Engineer: The target is a bacterial AMP-binding protein, possibly just one domain of it: TEVDYPKEKTIVDLFLEQVSKTPEAIAVVFEGEELSYKELDNRSNQLGHYLQDQGVEPDDLVGICLDRSLEMLIGILGILKSGGAYVPIDPEYPKDRIDYMLDDAGIRLVLSIETSVDVIANREDLS

The starting design is a 64-residue minibinder: MKRRKFSVIVIARDEDGETDLLEGEVYEVEYDDDESIEEILERAREEKLEEFGEDAVILILEED

Modelled complex:
């Protein structure tokens, strides 16, 4: 029975502190591409706002159906920043299997290659 | 000898080739007074890439 548990920091709390401490440091590298902590913060903020505009409420489940990528990390952070909880979905599963998983869990919004590329990589799609 | 604690998010392949996600892993790094925080972060990321593979996605977050 923890008495002081409200003092523990979440991943988002730690991330935001890191952005404040080292905004220009390289946060992540994948396949020759780099993002600084500030760039990762900007991208995940845009996604988080987008998800809230799509009706994501605190503790809503949001599927994330992406392969390893910078976009997957942005997606995870964006979902957490929106107040939702992410549910990883293997993009290599057959579509019928994915659809069943989504229906069974009650997930109504999923980040996929098309949604994450449009939202994360192309700012014009966020307006 | 000085130490910093980091939380690490790792996105990597598991044994079956499927993407696996690890979050909240605590990682302590020893460092010298003449290392900048940026150098420590880079070294920590490189160590995790060596552990999980160069195709992993690694995010290092300092715990204070």
């Amino acid at each position: 029975t923890e008495v002081d548990y409200p003092k523990e920091k979440t991943i988002v709390d730690l991330f935001l502190e890191q952005v404040s401490k080292t905004p220009e440091a390289i946060a992540v590298v994948f396949e020759g591409e780099e993002l600084s902590y500030k760039e990762l913060d900007n991208r995940s903020n845009q996604l988080g706002h987008y998800l809230q505009d799509q009706g994501v409420e605190p503790d809503d489940l949001v599927g994330i159906c992406l392969d390893r990528s910078l976009e997957m990390l942005i997606g995870i952070l964006g979902i957490l920043k929106s107040g939702g909880a992410y549910v990883p979905i293997d993009p290599e599963y057959p579509k019928d299997r994915i659809d069943y998983m989504l229906d069974d869990a009650g997930i109504r919004l999923v980040l996929s290659i098309e949604t994450s590329v449009d939202v994360i990589a192309n700012r014009e799609d966020l307006s | 000898m000085k130490r910093r604690k980091f939380s690490v998010i790792v996105i990597a392949r598991d044994e079956d080739g499927e993407t696996d996600l690890l979050e909240g892993e605590v990682y302590e790094v020893e460092y010298d007074d003449d290392e900048s925080i940026e150098e420590i972060l880079e070294r920590a990321r490189e160590e995790k890439l060596e552990e999980f593979g160069e195709d992993a996605v690694i995010l290092i977050l300092e715990e204070d």

How does it sit on the target?

Analyst: Every structure and binding effect here is predicted, and none is measured. The binder's fourth strand lays Val57, Leu59 and Leu61 across a largely hydrophobic surface that includes target Leu14, Phe15, Phe30, Tyr37 and Leu73. Binder Ile11, Thr19 and Leu21, on the first two strands, cover the area around target Met72 and Ile76. The binder's helix rests near target Thr22 and Ile26, and its loop residue Asp55 forms a salt bridge with target Arg68.

Engineer: That is our first parent sequence. Is the interaction likely to be reinforced by the binder substitutions Val57→Ser + Glu62→His?

Analyst: No, it is likely undermined. Ser57 hydrogen-bonds to target Ser69 but gives up valine's packing against target Phe30 and Leu73. His62 reaches target Leu14 and Glu17, losing the backbone hydrogen bond to target Gln18 and the salt bridge to target Lys21. Either substitution could be responsible.

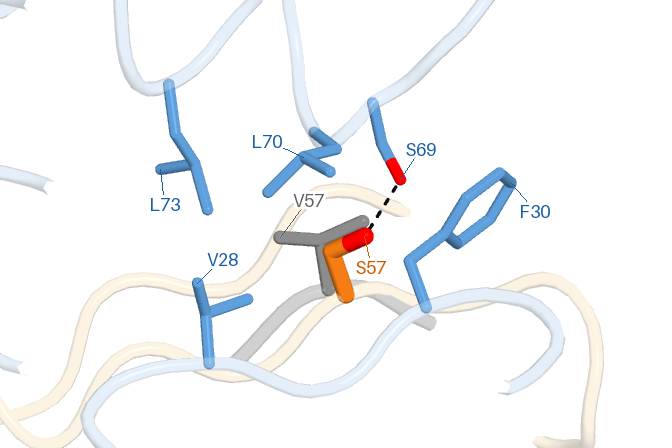
Val57→Ser, with the old side chain in gray, the new one in orange, and target residues including Phe30, Ser69 and Leu73 in blue. Throughout, dashed lines are the polar contacts of just the one model drawn; the discussion ignores those that don't recur across predictions.

Engineer: I need a binder at least as good as the parent sequence. Does Ser7→Val + Ala12→Asp clear that bar?

Analyst: Yes, it is predicted to match it. On the first strand, Val7 now packs against target Leu14, and Asp12 forms a salt bridge with target Arg68. Binder Glu63 and Thr19 lose their packing on those same residues, which may cancel the gains. The parent sequence stays.

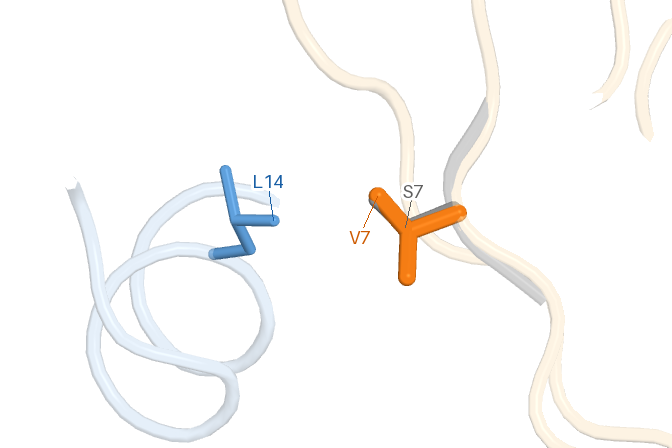
Ser7→Val beside target Leu14.

Engineer: After Leu61→Lys + Asp64→Trp, does the binder attach better than before?

Analyst: No, it is predicted to attach far less well, and no reliable pose emerges. In the parent sequence, Leu61 sits against target Leu14, Phe15 and Gln18, while terminal Asp64 pairs with target Lys21. Burying a lysine there is plausibly costly, though the tryptophan may contribute.

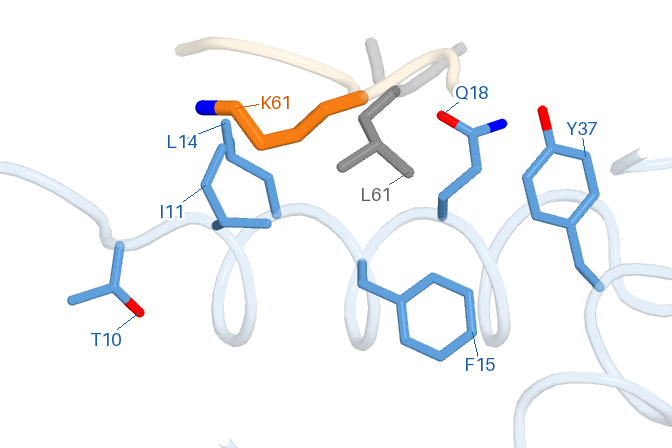
Leu61→Lys laid onto the parent's pose, near target Leu14, Phe15 and Gln18.

Engineer: Explain briefly how Arg13→Tyr + Gly24→Trp + Leu59→Ile changes binding.

Analyst: It severely erodes predicted binding, leaving the binder's placement uncertain. Beforehand, Arg13 lies against target Arg68, loop residue Gly24 grazes target Ile11, and Leu59 nestles among target Ala27, Tyr37, Leu40 and Leu73. Isoleucine's branching may fit poorly, or tryptophan may strain the loop, but the effects cannot be separated.

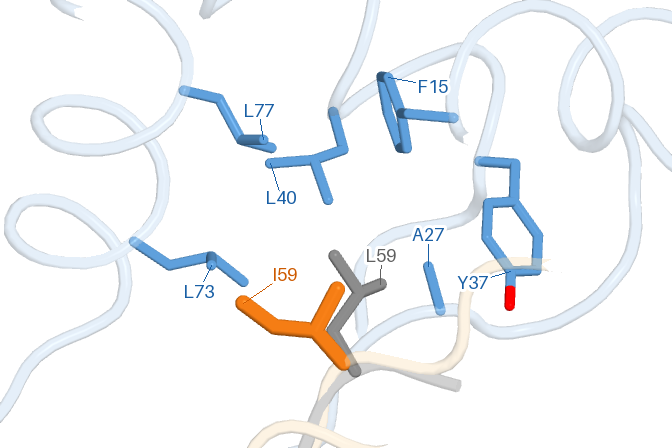
Leu59→Ile among target Ala27, Tyr37, Leu40 and Leu73.

Engineer: If Ile11→Val + Leu41→Lys + Arg45→Trp were adopted, would it be worth keeping?

Analyst: No, predicted binding declines. The shorter Val11 no longer reaches target Leu73. On the helix, Lys41 trades packing against target Thr22 and Tyr37 for a hydrogen bond to that tyrosine. Trp45 meets target Val29 but loses arginine's hydrogen bond to the backbone of target Ile26. The new contacts apparently do not repay the losses.

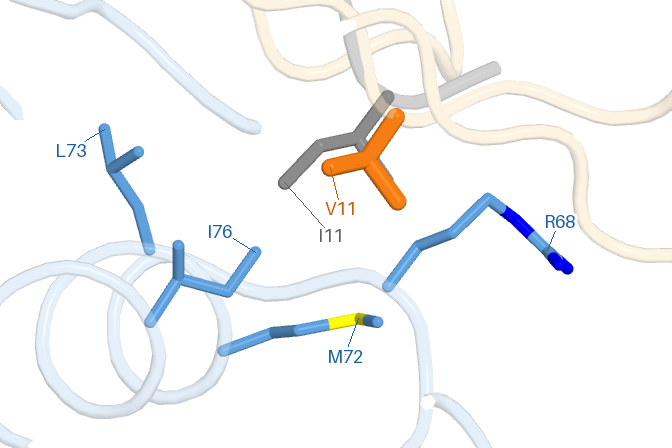
Ile11→Val near target Arg68, Met72, Leu73 and Ile76.

Engineer: Evaluate Ile60→Glu + Leu61→Phe against the parent sequence.

Analyst: It probably underperforms by a wide margin. In the parent sequence, the backbone of Ile60 hydrogen-bonds to target Tyr37, and Leu61 packs beside target Leu14 and Phe15. The variant adds charge and bulk to this strand, and without a trustworthy pose the contacts cannot say which matters.

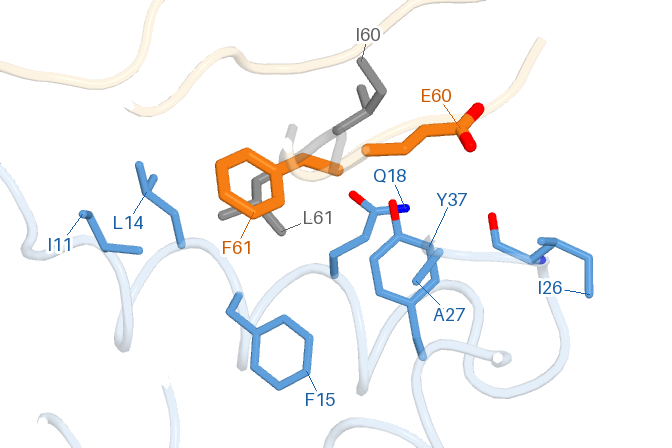
Ile60→Glu + Leu61→Phe near target Leu14, Phe15 and Tyr37.

Engineer: Is the interaction likely to be reinforced by Leu41→Met + Glu62→Lys?

Analyst: No, it is likely weakened. Met41 keeps target Tyr37 but loses target Thr22. Lys62 rests on target Leu14, giving up both the backbone bond to target Gln18 and the salt bridge to target Lys21. The reversed charge may displace the strand's end, although the helix also loses packing.

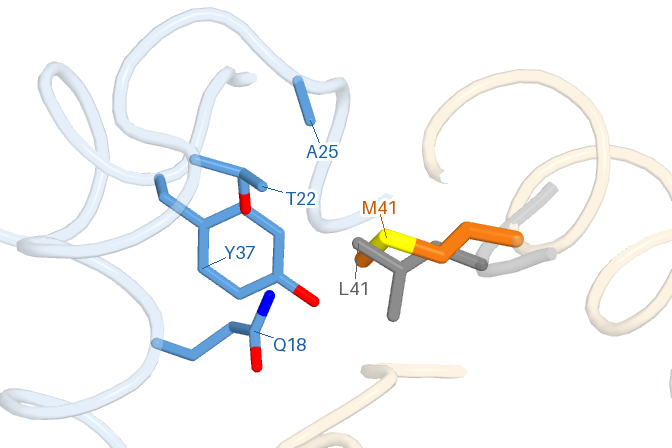
Leu41→Met near target Thr22 and Tyr37.

Engineer: Is the Arg13→Lys + Glu62→Ala variant at least as good as the parent sequence?

Analyst: Yes, it is expected to match it, though it does not replace it. Lys13 finds salt bridges with target Asp67 and Glu92. Ala62 loses the bridge to target Lys21 but keeps the backbone bond to target Gln18. That bridge may be dispensable, or Lys13 may compensate.

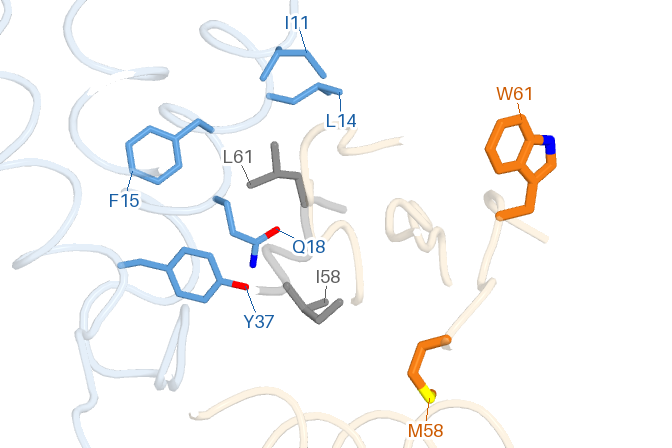
Leu61→Trp + Ile58→Met laid onto the parent's pose, near target Leu14, Phe15 and Gln18.

Engineer: Does the binder attach better after Leu21→Val + Ile60→Val?

Analyst: Before that comes Ile58→Met + Leu61→Trp, which precedes the Lys13 variant in the series and is predicted to attach far less well than the same parent sequence. No dependable pose emerges. Ile58 only skims target Ala27 and Val28, whereas Leu61 fits against target Leu14 and Phe15, so tryptophan may be too large there, though methionine cannot be excluded. The Lys13 and Ala62 variant leaves that leucine intact.

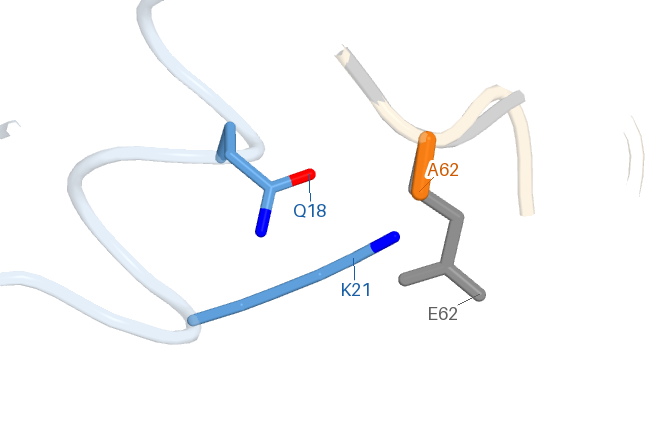
Glu62→Ala near target Gln18 and Lys21.

Engineer: And if Leu21→Val + Ile60→Val were adopted, would it be worth keeping?

Analyst: Yes, predicted binding improves, and this becomes the parent sequence. Val21 still packs against target Ile76 and Tyr86, and Val60 keeps the backbone bond to target Tyr37. Binder Ile11 now reaches target Ile76, and binder Glu18 hydrogen-bonds to target Tyr93. Smaller side chains may let the sheet settle better, but neither can be credited alone.

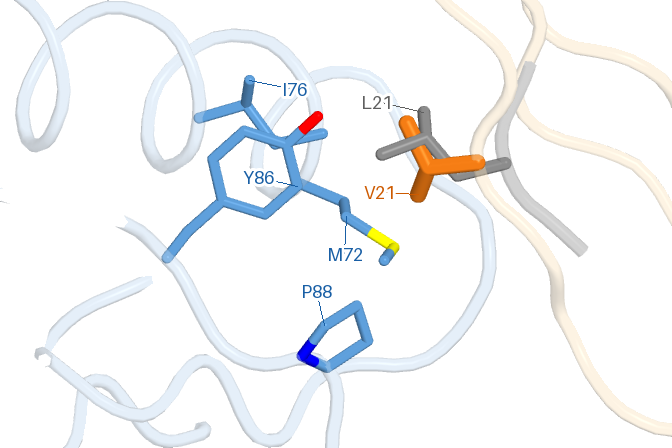
Leu21→Val near target Met72, Ile76, Tyr86 and Pro88.

Engineer: Explain briefly how Ile58→Val + Glu63→Val changes binding.

Analyst: It boosts predicted binding, and both substitutions carry forward. Their own contacts do not explain why: Val58 remains marginal, and Val63 touches target Leu14 less than glutamate does. The benefit may be indirect, since binder Leu61 gains packing on target Ile11, and binder Glu62 adds packing and a hydrogen bond with target Gln18.

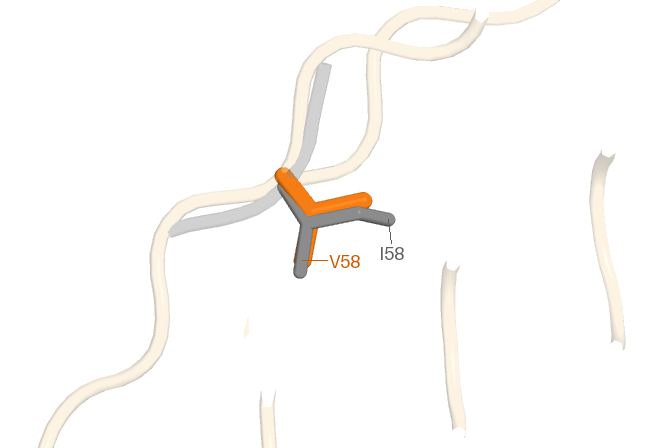
Ile58→Val, with no target residue close enough to be drawn.

Engineer: Evaluate Ala12→Glu + Glu23→Ser against this parent sequence.

Analyst: It probably underperforms. Glu12 only brushes target Arg68, forming no salt bridge. On the second strand, Ser23 seems too short to keep glutamate's hydrogen bond and packing with target Tyr86. The contacts just gained by binder Leu61 and Glu62 also disappear.

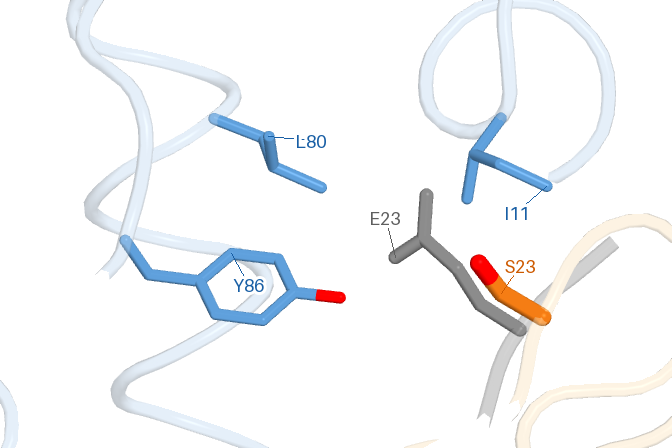
Glu23→Ser near target Ile11, Leu80 and Tyr86.

Engineer: Is the interaction likely to be reinforced by Ile37→Thr + Arg45→Leu + Asp55→Thr?

Analyst: No, it is likely undermined. Thr37 still meets target Thr22, but leucine at binder position 45 cannot donate arginine's hydrogen bond to the backbone of target Ile26. Thr55 keeps its backbone bond to target Arg68 while losing the salt bridge. These polar losses are a plausible cause.

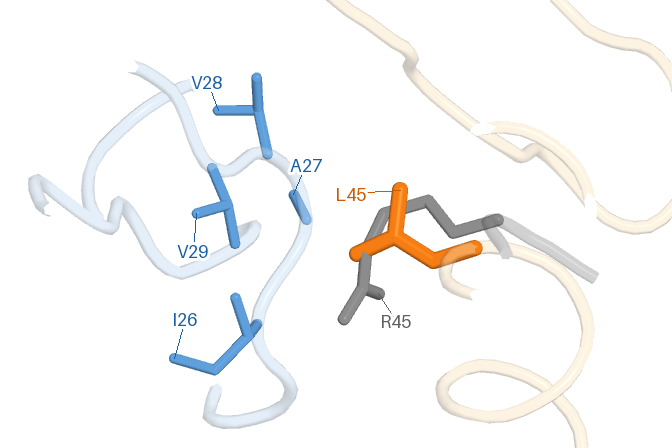
Arg45→Leu near target Ile26, Ala27 and Val29.

Engineer: With the parent sequence as the bar, does Glu18→Asn + Leu61→Phe clear it?

Analyst: Yes, it is predicted to match it, and the parent sequence stays. Asn18 loses the hydrogen bond to target Tyr93, while Phe61 retains packing on target Ile11, Leu14 and Phe15. Phenylalanine therefore seems tolerable, which casts suspicion on Ile60→Glu in the earlier pairing, although the parent sequence differs.

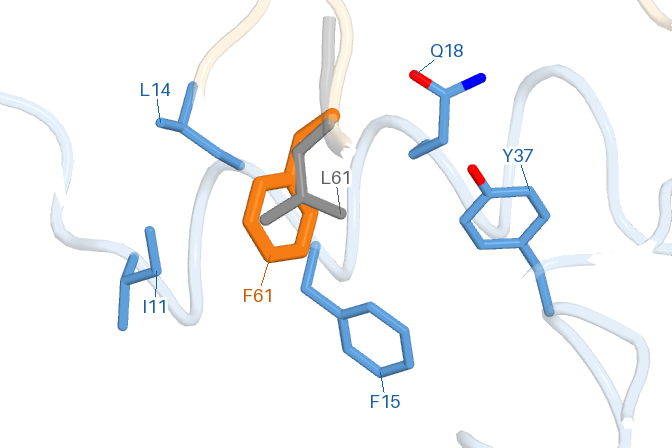
Leu61→Phe among target Ile11, Leu14 and Phe15.

Engineer: After Ser7→Leu + Glu62→Asn, does the binder attach better?

Analyst: No, it is predicted to attach less well. Leu7 gains packing on target Tyr5 and Leu14, but Asn62 keeps only its backbone bond to target Gln18. Binder Ile9, Leu59 and Leu61 also lose some hydrophobic packing, which may outweigh the gain at the edge.

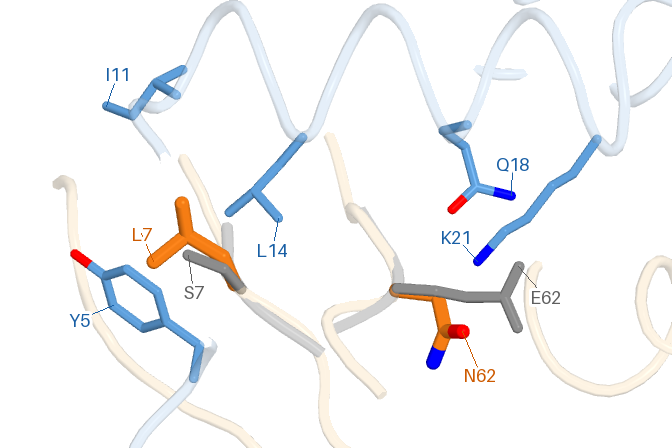
Ser7→Leu + Glu62→Asn near target Tyr5, Leu14 and Gln18.

Engineer: How does Arg13→Met + Asp55→Glu + Leu61→Ser change binding?

Analyst: It sharply erodes predicted binding. Met13 still packs on target Arg68, and Glu55 preserves aspartate's bonds to it. Ser61, however, keeps only target Leu14, losing target Ile11, Phe15 and Gln18. A small polar residue leaving this hydrophobic site underfilled is the likeliest cause, though it is not isolated.

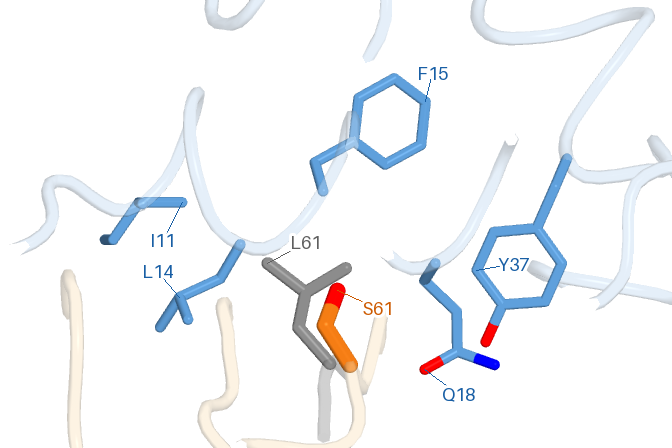
Leu61→Ser near target Ile11, Leu14, Phe15 and Gln18.

Engineer: Would Thr19→Glu + Val60→Ile + Glu62→Ala be worth keeping?

Analyst: No, modelled binding declines. Glu19 hydrogen-bonds to the backbone of target Arg68, but leaves target Met72 and brings its negative charge close to target Asp67. Ile60 and Ala62 keep their backbone bonds, though alanine loses the side-chain contacts with target Gln18. Repulsion and lost packing may both contribute.

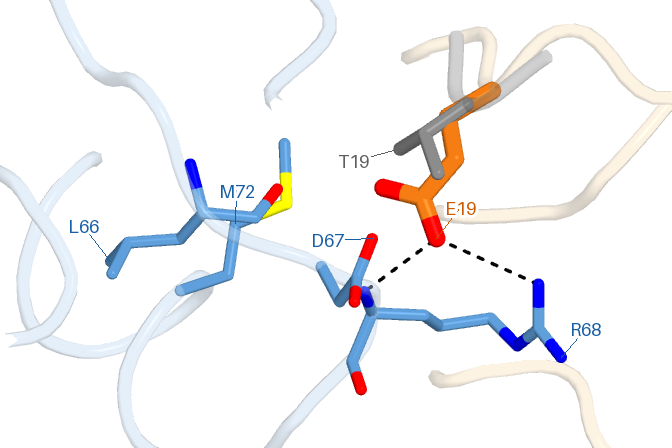
Thr19→Glu near target Asp67, Arg68 and Met72.

Engineer: Evaluate Ile11→Met + Leu41→Thr against the parent sequence.

Analyst: It probably underperforms. Met11 loses target Ile76, while Thr41 leaves target Thr22 to touch target Tyr37 and hydrogen-bond to target Gln18. Binder Ile9 and Val57 also lose target Leu73, suggesting a looser fit over the hydrophobic surface.

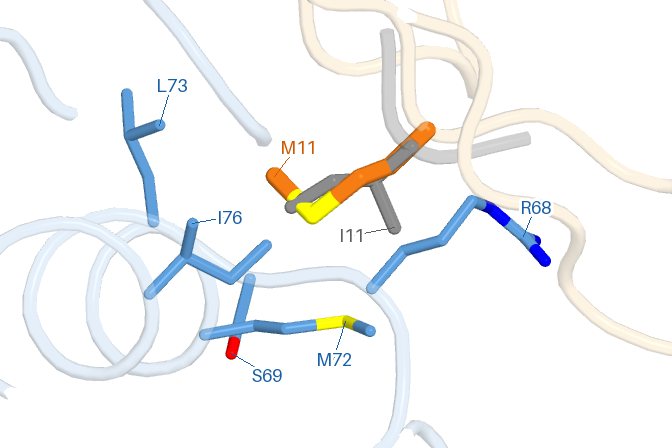
Ile11→Met near target Met72, Leu73 and Ile76.

Engineer: Is the interaction likely to be reinforced by Val8→Ser + Thr19→Asp + Leu41→Ile?

Analyst: Yes, it is likely reinforced, and this becomes the parent sequence. Asp19 leaves target Met72 but forms a salt bridge with target Arg68 and hydrogen-bonds to its backbone, without the longer glutamate's close approach to target Asp67. Ile41 holds target Thr22 and adds target Tyr37, while Ser8 makes no lasting contact. Both Asp19 and Ile41 plausibly help.

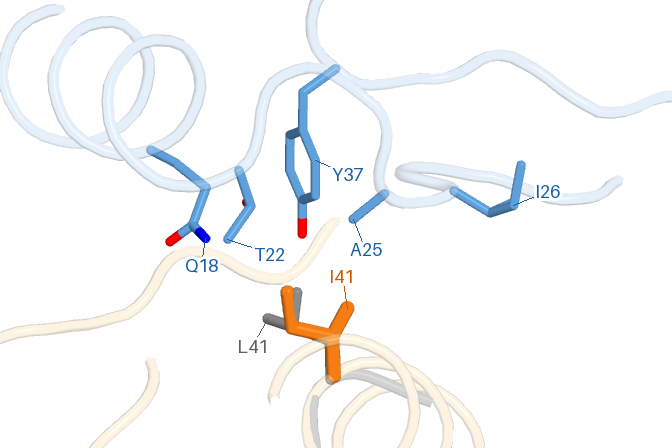
Leu41→Ile near target Thr22, Ala25 and Tyr37.

Engineer: Which design is best overall?

Analyst: The one carrying Val8→Ser + Thr19→Asp + Leu21→Val + Leu41→Ile + Ile58→Val + Ile60→Val + Glu63→Val. It has a confidently modelled interface and is predicted to bind far better than the start: MKRRKFSSIVIARDEDGEDDVLEGEVYEVEYDDDESIEEIIERAREEKLEEFGEDAVVLVLEVD

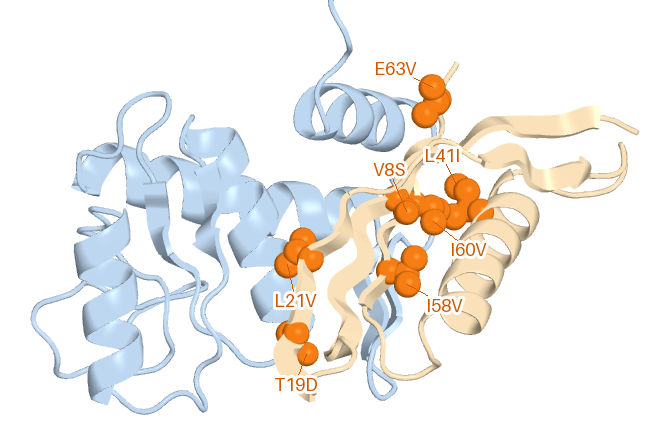
The final complex, with the target in pale blue, the binder in pale orange, and side chains that differ from the start as orange spheres.

Engineer: What does this target want from a binder?

Analyst: The substitutions come in groups, so preferences at single positions are inferences. The predictions favor a hydrophobic center of binder Ile11, Val57, Leu59 and Leu61, covering the surface around target Phe15, Tyr37 and Leu73. Binder position 61 suits leucine and can accept phenylalanine, whereas variants with lysine, serine or tryptophan there fare far worse. Compact valines are favored at binder positions 21, 58, 60 and 63, and isoleucine or leucine at 41.

Around that center, the predictions favor binder Asp19 and Asp55 against target Arg68, binder Glu23 at target Tyr86, and binder Arg45 at the backbone of target Ile26. They also favor keeping the backbone bonds from binder Val60 and Glu62 to target Tyr37 and Gln18. They disfavor polar or charged replacements along binder positions 57 to 61, an acid reaching toward target Asp67, and new edge contacts that come at the expense of central packing.